The binder covered a surface of an Acinetobacter nucleotidyltransferase made up of two exposed strand edges and the helices beside them, a patch rich in aromatic side chains.

Target sequence: MDGDFDFVSYDLDKMFGLLAKSNPTVLEWVRAHIVYFNAFPEWQGFRDGLLERIDYSALYHHYLSLAKGGMKVMQTADNFTYKKVFYSIRGLMSAELATQEQMPELLITDLFAQVNAIDPLRHWAEDYLEIKKQQKEKVQLPEAEQATILNLLEHKIEQLAEKSMQKADRRASLETYLTDYSRHLKQHYYQ

Starting minibinder, 65 residues: MTVTVEIEDDELTVTVTDDDDDRRRRLRLDVSGYTVVLVMRDGDNFFLILADENGRFYFVKVKPR

Structure prediction before any mutation:
Amino acid sequence: MDGDFDFVSYDLDKMFGLLAKSNPTVLEWVRAHIVYFNAFPEWQGFRDGLLERIDYSALYHHYLSLAKGGMKVMQTADNFTYKKVFYSIRGLMSAELATQEQMPELLITDLFAQVNAIDPLRHWAEDYLEIKKQQKEKVQLPEAEQATILNLLEHKIEQLAEKSMQKADRRASLETYLTDYSRHLKQHYYQ
Amino acid sequence: MTVTVEIEDDELTVTVTDDDDDRRRRLRLDVSGYTVVLVMRDGDNFFLILADENGRFYFVKVKPR
Repeated sequence: MDGDFDFVSYDLDKMFGLLAKSNPTVLEWVRAHIVYFNAFPEWQGFRDGLLERIDYSALYHHYLSLAKGGMKVMQTADNFTYKKVFYSIRGLMSAELATQEQMPELLITDLFAQVNAIDPLRHWAEDYLEIKKQQKEKVQLPEAEQATILNLLEHKIEQLAEKSMQKADRRASLETYLTDYSRHLKQHYYQ
Repeated sequence: MTVTVEIEDDELTVTVTDDDDDRRRRLRLDVSGYTVVLVMRDGDNFFLILADENGRFYFVKVKPR
């Protein structure tokens, strides 16, 4: 161990428990597509099976909660930065894609391609990329801009709440898939 | 950008070379006691599956500083 990296580690049961809840943090493992070494020949099949069974209602609620949480934090002292605004916008865009049963892309330019071109939040997020290049992402927004962006964020939340999610109940299918696969891995690879 | 992954002498080494200026960054991880099963990347994050001596899987996310 050293101070050169940050680590997060899960055993199989913890990882699969979080996947069963469609937790977006652990879904990063499944969406990662650049493979450098693979001694697990079943990986692609597992990944494809999981992606077919994503519980988009749960995913929507996770992203919405993350965005709302970020909005609360940015309104505390000295926290209304361009970076925190961007994080909340990203969460709301991802929540919207979940309502359309689309998996949000991790790369920001790919994510923008998934979102309506005239969405004011997308335009703000595109402008943010230039601010990040100037290393100003931790600068606070002026008070007048703070009020404007909060109104846009709140309006987006209202729009999302008006969209009733029509959803297949994928929760049971996802849980069964993960339970069966966990048993398979333990029988095949565990001593 | 060019990325190489090497596993040698219980060390996982990831070398990132910027093709435009040949700048290199290297991540070294001691994996003694583990078998490396999967190494993936998305952005700056590396995602690993390791197996211990009993075959138990661990899912590890690594972000270099």

In the starting model, binder strand 6 paired with the target backbone from Asp6 to Leu12, and binder strand 4 paired with the stretch from Ile34 to Ala39. Nearby binder side chains lay against target Trp29, Phe40 and Trp43. All structures and binding outcomes here were computed, not measured. Every edit was made to the binder, each time on the current lead, which at first was the starting design.

## Trial 1: G55A and F59I

The variant carrying G55A and F59I, both in strand 6, was predicted to bind far less tightly than the current lead. Binder Gly55 had only grazed target Tyr189 and Tyr190, while Phe59 had paired with the backbone of target Tyr10 and nestled against Leu12, Met15 and Trp29. The variant could not be placed reliably on the target, so its contacts were unknown. Losing the aromatic ring may have been costly, as may adding a methyl group where glycine had been. Neither edit was kept.

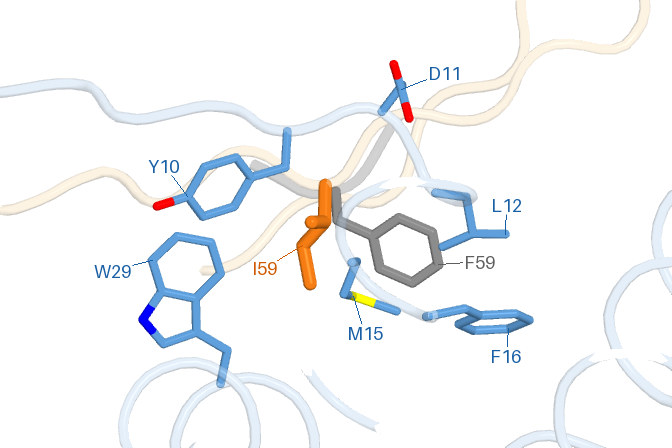
F59I near target Leu12, Met15 and Trp29, with the old side chain gray, the new one orange and target residues blue. Throughout, dashed lines are the polar contacts of just the one model drawn; the text goes by what most predictions agree on, which may be fewer bonds.

## Trial 2: K63R

K63R essentially left predicted binding as it was. Near the end of strand 6, lysine and arginine both hydrogen-bonded to target Asp6 through the backbone alone, which may explain why one long, positive side chain could stand in for the other. The current lead stayed.

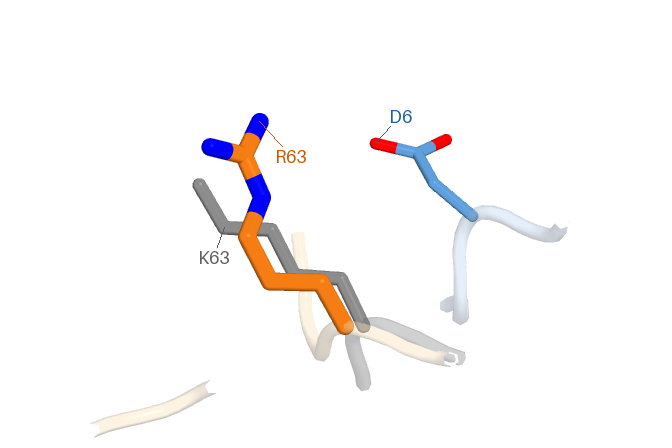
K63R beside target Asp6.

## Trial 3: K61R

In the predictions, K61R appeared to be neutral. This strand 6 position kept its backbone bond to target Val8 and its contact with Trp29, but arginine did not reproduce the lysine's salt bridge to target Glu28. The edit was set aside.

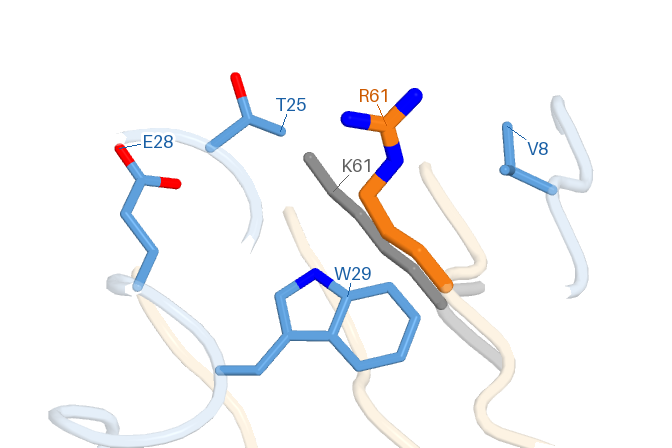
K61R with target Val8, Glu28 and Trp29.

## Trial 4: V37K and D42S

With V37K and D42S in strand 4, the modelled grip on the target tightened. Binder Val37 had bonded to the backbone of target Ala39 and leaned on Phe40. Lysine gave up that packing but made backbone bonds to both, and binder Ile49 now reached Phe40. Binder Ser42 kept the aspartate's contact with target Ala32 and lost the one with Leu106.

Longer strand pairing may have helped, as may removing a negative charge near target Glu28. The two could not be separated, and both edits entered the current lead.

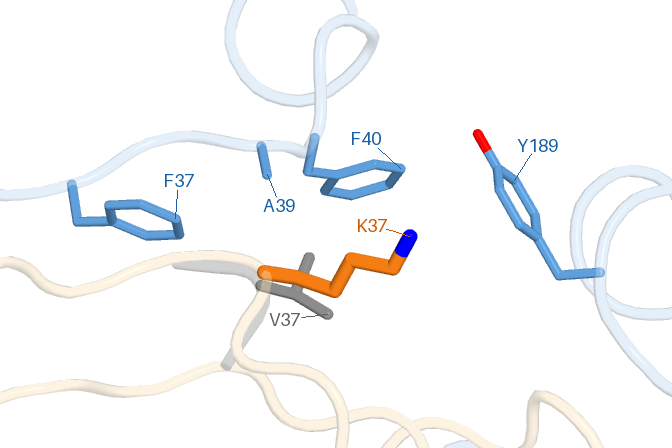
V37K alongside target Phe37, Ala39 and Phe40.

## Trial 5: R26E and L38K

With R26E and L38K, the predicted association seemed to hold. Position 26, in strand 3, only skirted target Asp2 and Phe5 with either residue. In strand 4, Lys38 kept the leucine's contacts with target Asn38 and Trp43, reached Val35 and added a hydrogen bond to Asn38. Lysine's long hydrocarbon stem can plausibly replace some of a leucine's packing. Meanwhile binder Met40 lost touch with target Val35, and binder Lys61 lost its salt bridge. The edits were not retained.

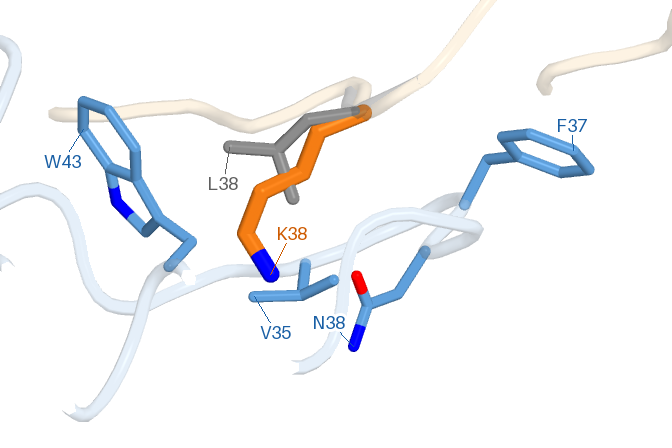
L38K among target Val35, Asn38 and Trp43.

## Trial 6: M40Q, F47L and N54R

The variant with M40Q, F47L and N54R was predicted to bind more tightly than the current lead. In strand 4, Gln40 occupied the methionine's place against target Ala32, Val35 and Trp43, and also hydrogen-bonded to Trp43 and the backbone of Trp29 and Val30. Glutamine is close to methionine in length, but its amide can satisfy polar groups within a greasy pocket.

In strand 5, binder Phe47 had lain against target Glu28, Trp29 and Ala32, whereas leucine touched Trp29 and Trp43. Loop position 54 kept the same backbone bond to target Gln191. Elsewhere, binder Arg25 settled against target Asp4 and Phe5. The glutamine offered the most obvious explanation, but no variant isolated it. All three edits were carried forward.

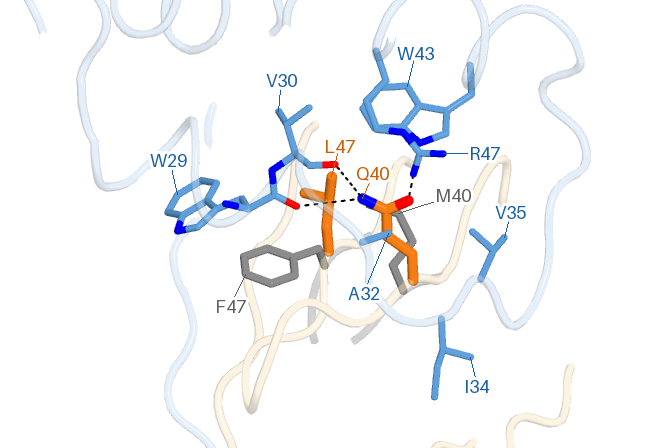
M40Q and F47L near target Trp29, Val30, Ala32, Val35 and Trp43.

## Trial 7: I49W

I49W reduced predicted binding. In strand 5, tryptophan touched the same target residues as isoleucine, Phe40 and Trp43, while binder Arg25 and Leu27 lost contacts along the target's N-terminal strand. The large ring may have crowded the aromatic patch and shifted the binder, although some contacts were gained elsewhere. Isoleucine stayed.

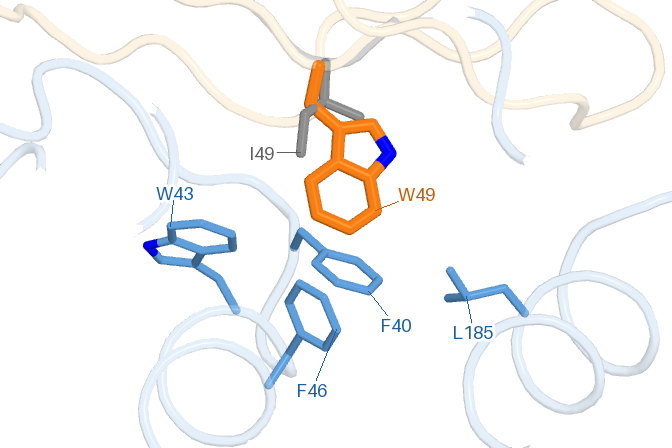
I49W against target Phe40 and Trp43.

## Trial 8: R25S, L27K and R65Q

In the models, R25S, L27K and R65Q together appeared to compromise binding. In strand 3, serine lost the arginine's contacts with target Asp4 and Phe5 and merely brushed Met1. Binder Lys27 kept target Phe5 but exchanged Phe7 for Gly3. At the binder's C-terminus, Gln65 made a hydrogen bond to target Asp6 in place of the salt bridge, and no longer touched Gly3 or Phe5.

This acidic, aromatic stretch probably suited the original arginines and leucine better, though the loss could not be assigned to one edit. All were dropped.

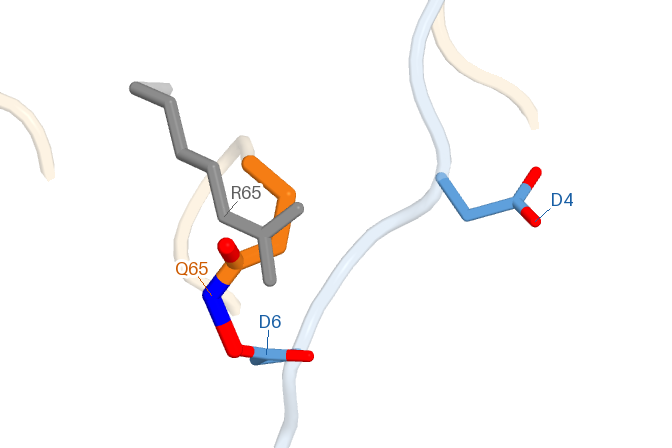
R65Q beside target Asp4 and Asp6, with the old binder superimposed on the new pose.

## Trial 9: L27V and K63L

With L27V and K63L, the computed grip loosened. Binder Val27 still touched target Phe5 and Phe7. Binder Leu63 kept the backbone bond to target Asp6 and now rested against that residue, while binder Arg41 lost its hydrogen bond to target Tyr36. Replacing a positive side chain with a hydrophobic one beside an aspartate may have hurt, as may the shorter reach of valine. The current lead was unchanged.

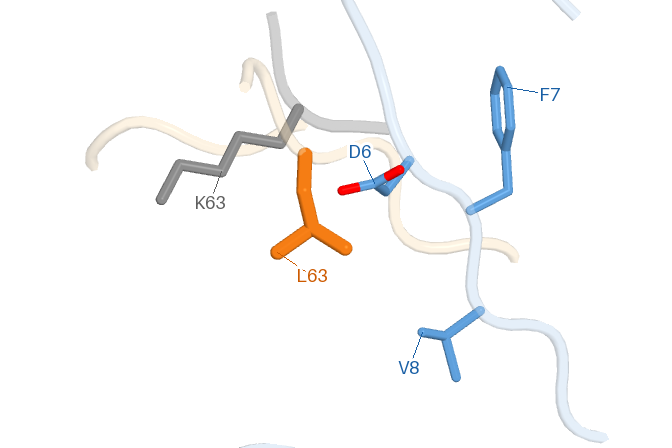
K63L beside target Asp6, Phe7 and Val8.

## Trial 10: K37V, S42D and L47F

With K37V, S42D and L47F, which restored three starting residues, the predicted association seemed to deteriorate. Binder Val37 lost the backbone bond to target Phe40. Binder Asp42 touched target Ala32 and Leu106 again, but lacked the hydrogen bond that serine had by then formed to the backbone of Glu28. Binder Phe47 returned to target Glu28 and Ala32 and left Trp43, and binder Gln40 lost its bond to target Val30.

The binder's Lys37, Ser42 and Leu47 therefore seemed to matter as a group, even with Gln40 and Arg54 present, and they stayed.

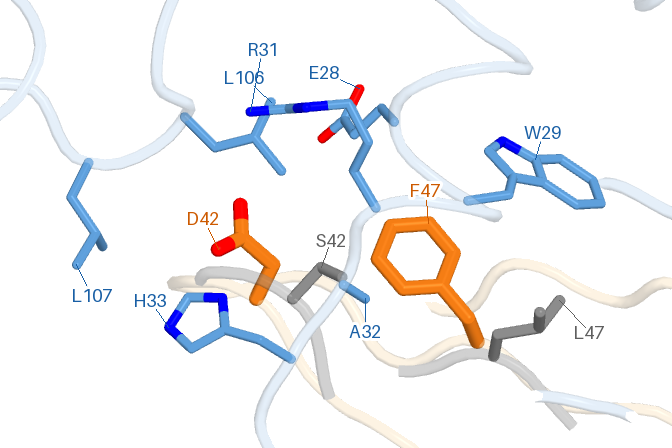
S42D and L47F near target Glu28, Trp29, Ala32 and Leu106.

## Trial 11: K61F

The K61F variant was predicted to bind about as tightly as the current lead. Phenylalanine kept the backbone bond to target Val8 and extended the lysine's packing from Val8 and Trp29 to Tyr10 and Met15. Binder Leu47, however, lost contact with target Trp29, so the ring may have redistributed packing more than it added any. It was not adopted.

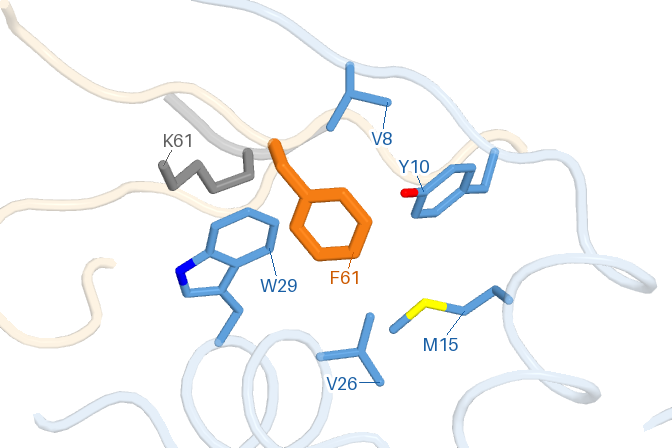
K61F among target Val8, Tyr10, Met15 and Trp29.

## Trial 12: L27F and S42A

L27F and S42A left modelled binding essentially where it was. Binder Phe27 covered target Phe5 and Phe7, as leucine had. Binder Ala42 lost the hydrogen bond to target Glu28 and made only glancing contacts. Unless the edits offset each other, that bond was dispensable, and a small, uncharged residue was enough at position 42. Neither edit was taken up.

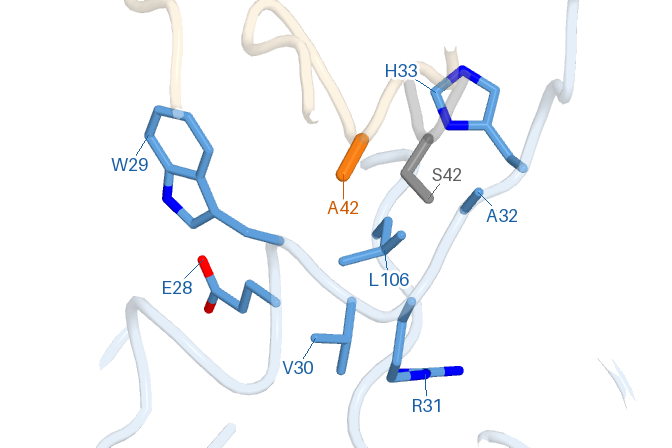
S42A near target Glu28, Trp29 and His33.

## Trial 13: R56W

R56W appeared to be neutral for predicted binding. At this strand 6 position, both side chains lay against target Tyr190. Guanidinium and indole are both flat groups that can rest on an aromatic ring, which may have made them interchangeable. Arginine was kept.

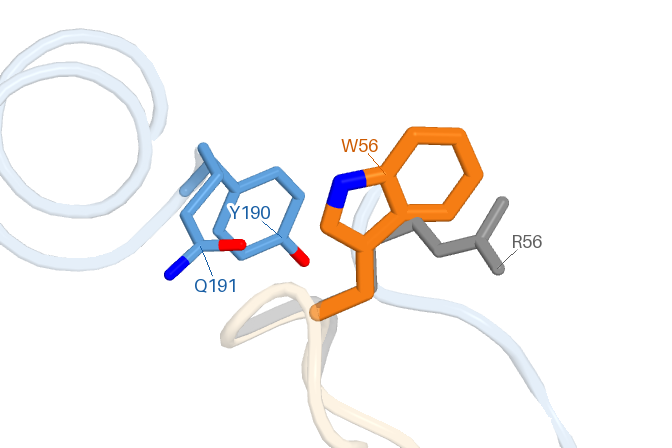
R56W beside target Tyr190 and Gln191.

## Trial 14: K61R

With K61R, the edit from trial 3 now made on a different background, the predicted grip tightened. Arginine had the same contacts as lysine, a backbone bond to target Val8 and packing against Val8 and Trp29. Nearby, binder Ser42 gained contact with target Ala32 and binder Asn45 with Trp29, while binder Gly43 lost a bond to target His33.

This time the lysine had no salt bridge to Glu28 to give up, which may account for the different outcome, but the contacts did not clearly explain the gain. The edit joined the current lead.

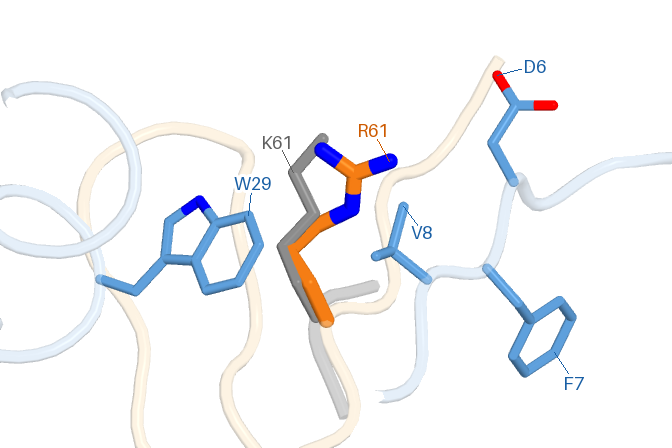
K61R with target Val8 and Trp29.

## Trial 15: K63Y

With K63Y, the computed association seemed to deteriorate. Tyrosine kept the backbone bond to target Asp6 and added packing against Asp6 and Phe7. Yet binder Leu27 lost target Phe7, Ser42 lost its bond to target Glu28, and Asn45 left target Trp29. Since arginine had been tolerated here and the leucine variant had fared worse, a positive charge near Asp6 probably counted for more than extra packing. Lysine stayed.

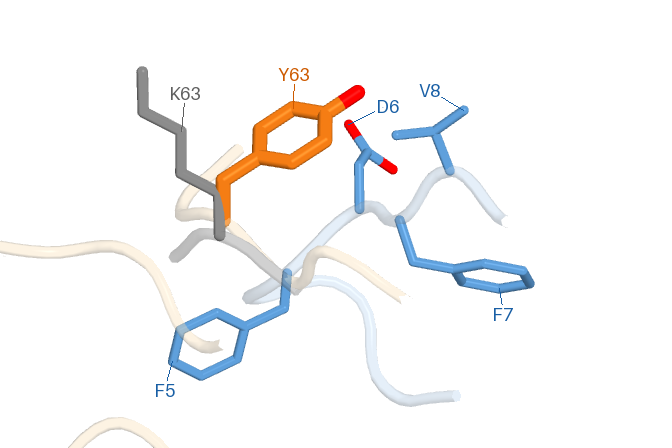
K63Y beside target Phe5, Asp6 and Phe7.

## What the predictions favored

The best design came from trial 14 and carried V37K, M40Q, D42S, F47L, N54R and K61R. It was predicted to bind far better than the starting design, with a confidently modelled interface.

Final sequence: MTVTVEIEDDELTVTVTDDDDDRRRRLRLDVSGYTVKLVQRSGDNFLLILADERGRFYFVRVKPR

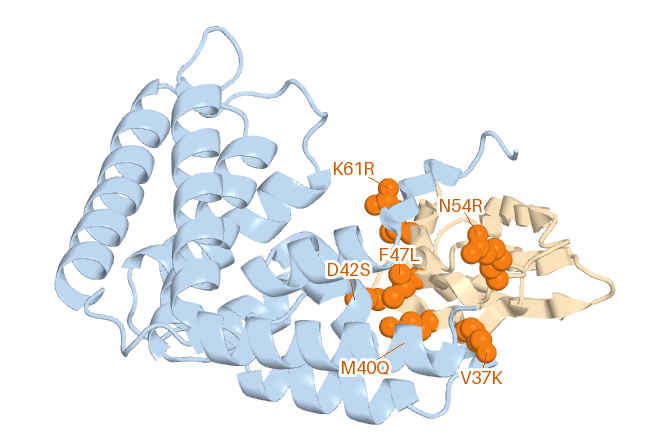
The final complex, with the target pale blue, the binder pale orange and side chains that differ from the start as orange spheres.

The predictions favored a binder that paired with both target strand edges, through binder positions 37, 39 and 41 on one side and 57, 59, 61, 63 and 65 on the other. Binder Phe57 and Phe59 supplied aromatic packing between them, though neither was tested alone. Around target Trp29 and Trp43, the favored set was a hydrogen-bonding glutamine at binder position 40, medium aliphatic side chains at 47 and 49, and a small, uncharged residue at 42, together with lysine at 37. Arginine at 61 helped only after other edits were in place.

Along the target's N-terminal strand, the models favored positive side chains at binder positions 25, 63 and 65, and leucine or phenylalanine at 27. Positions 26, 38 and 56 tolerated the substitutions tried. The predictions argued against tryptophan at 49, hydrophobic or aromatic residues at 63, removing the arginines at 25 and 65 while making 27 polar, and above all combining G55A with F59I.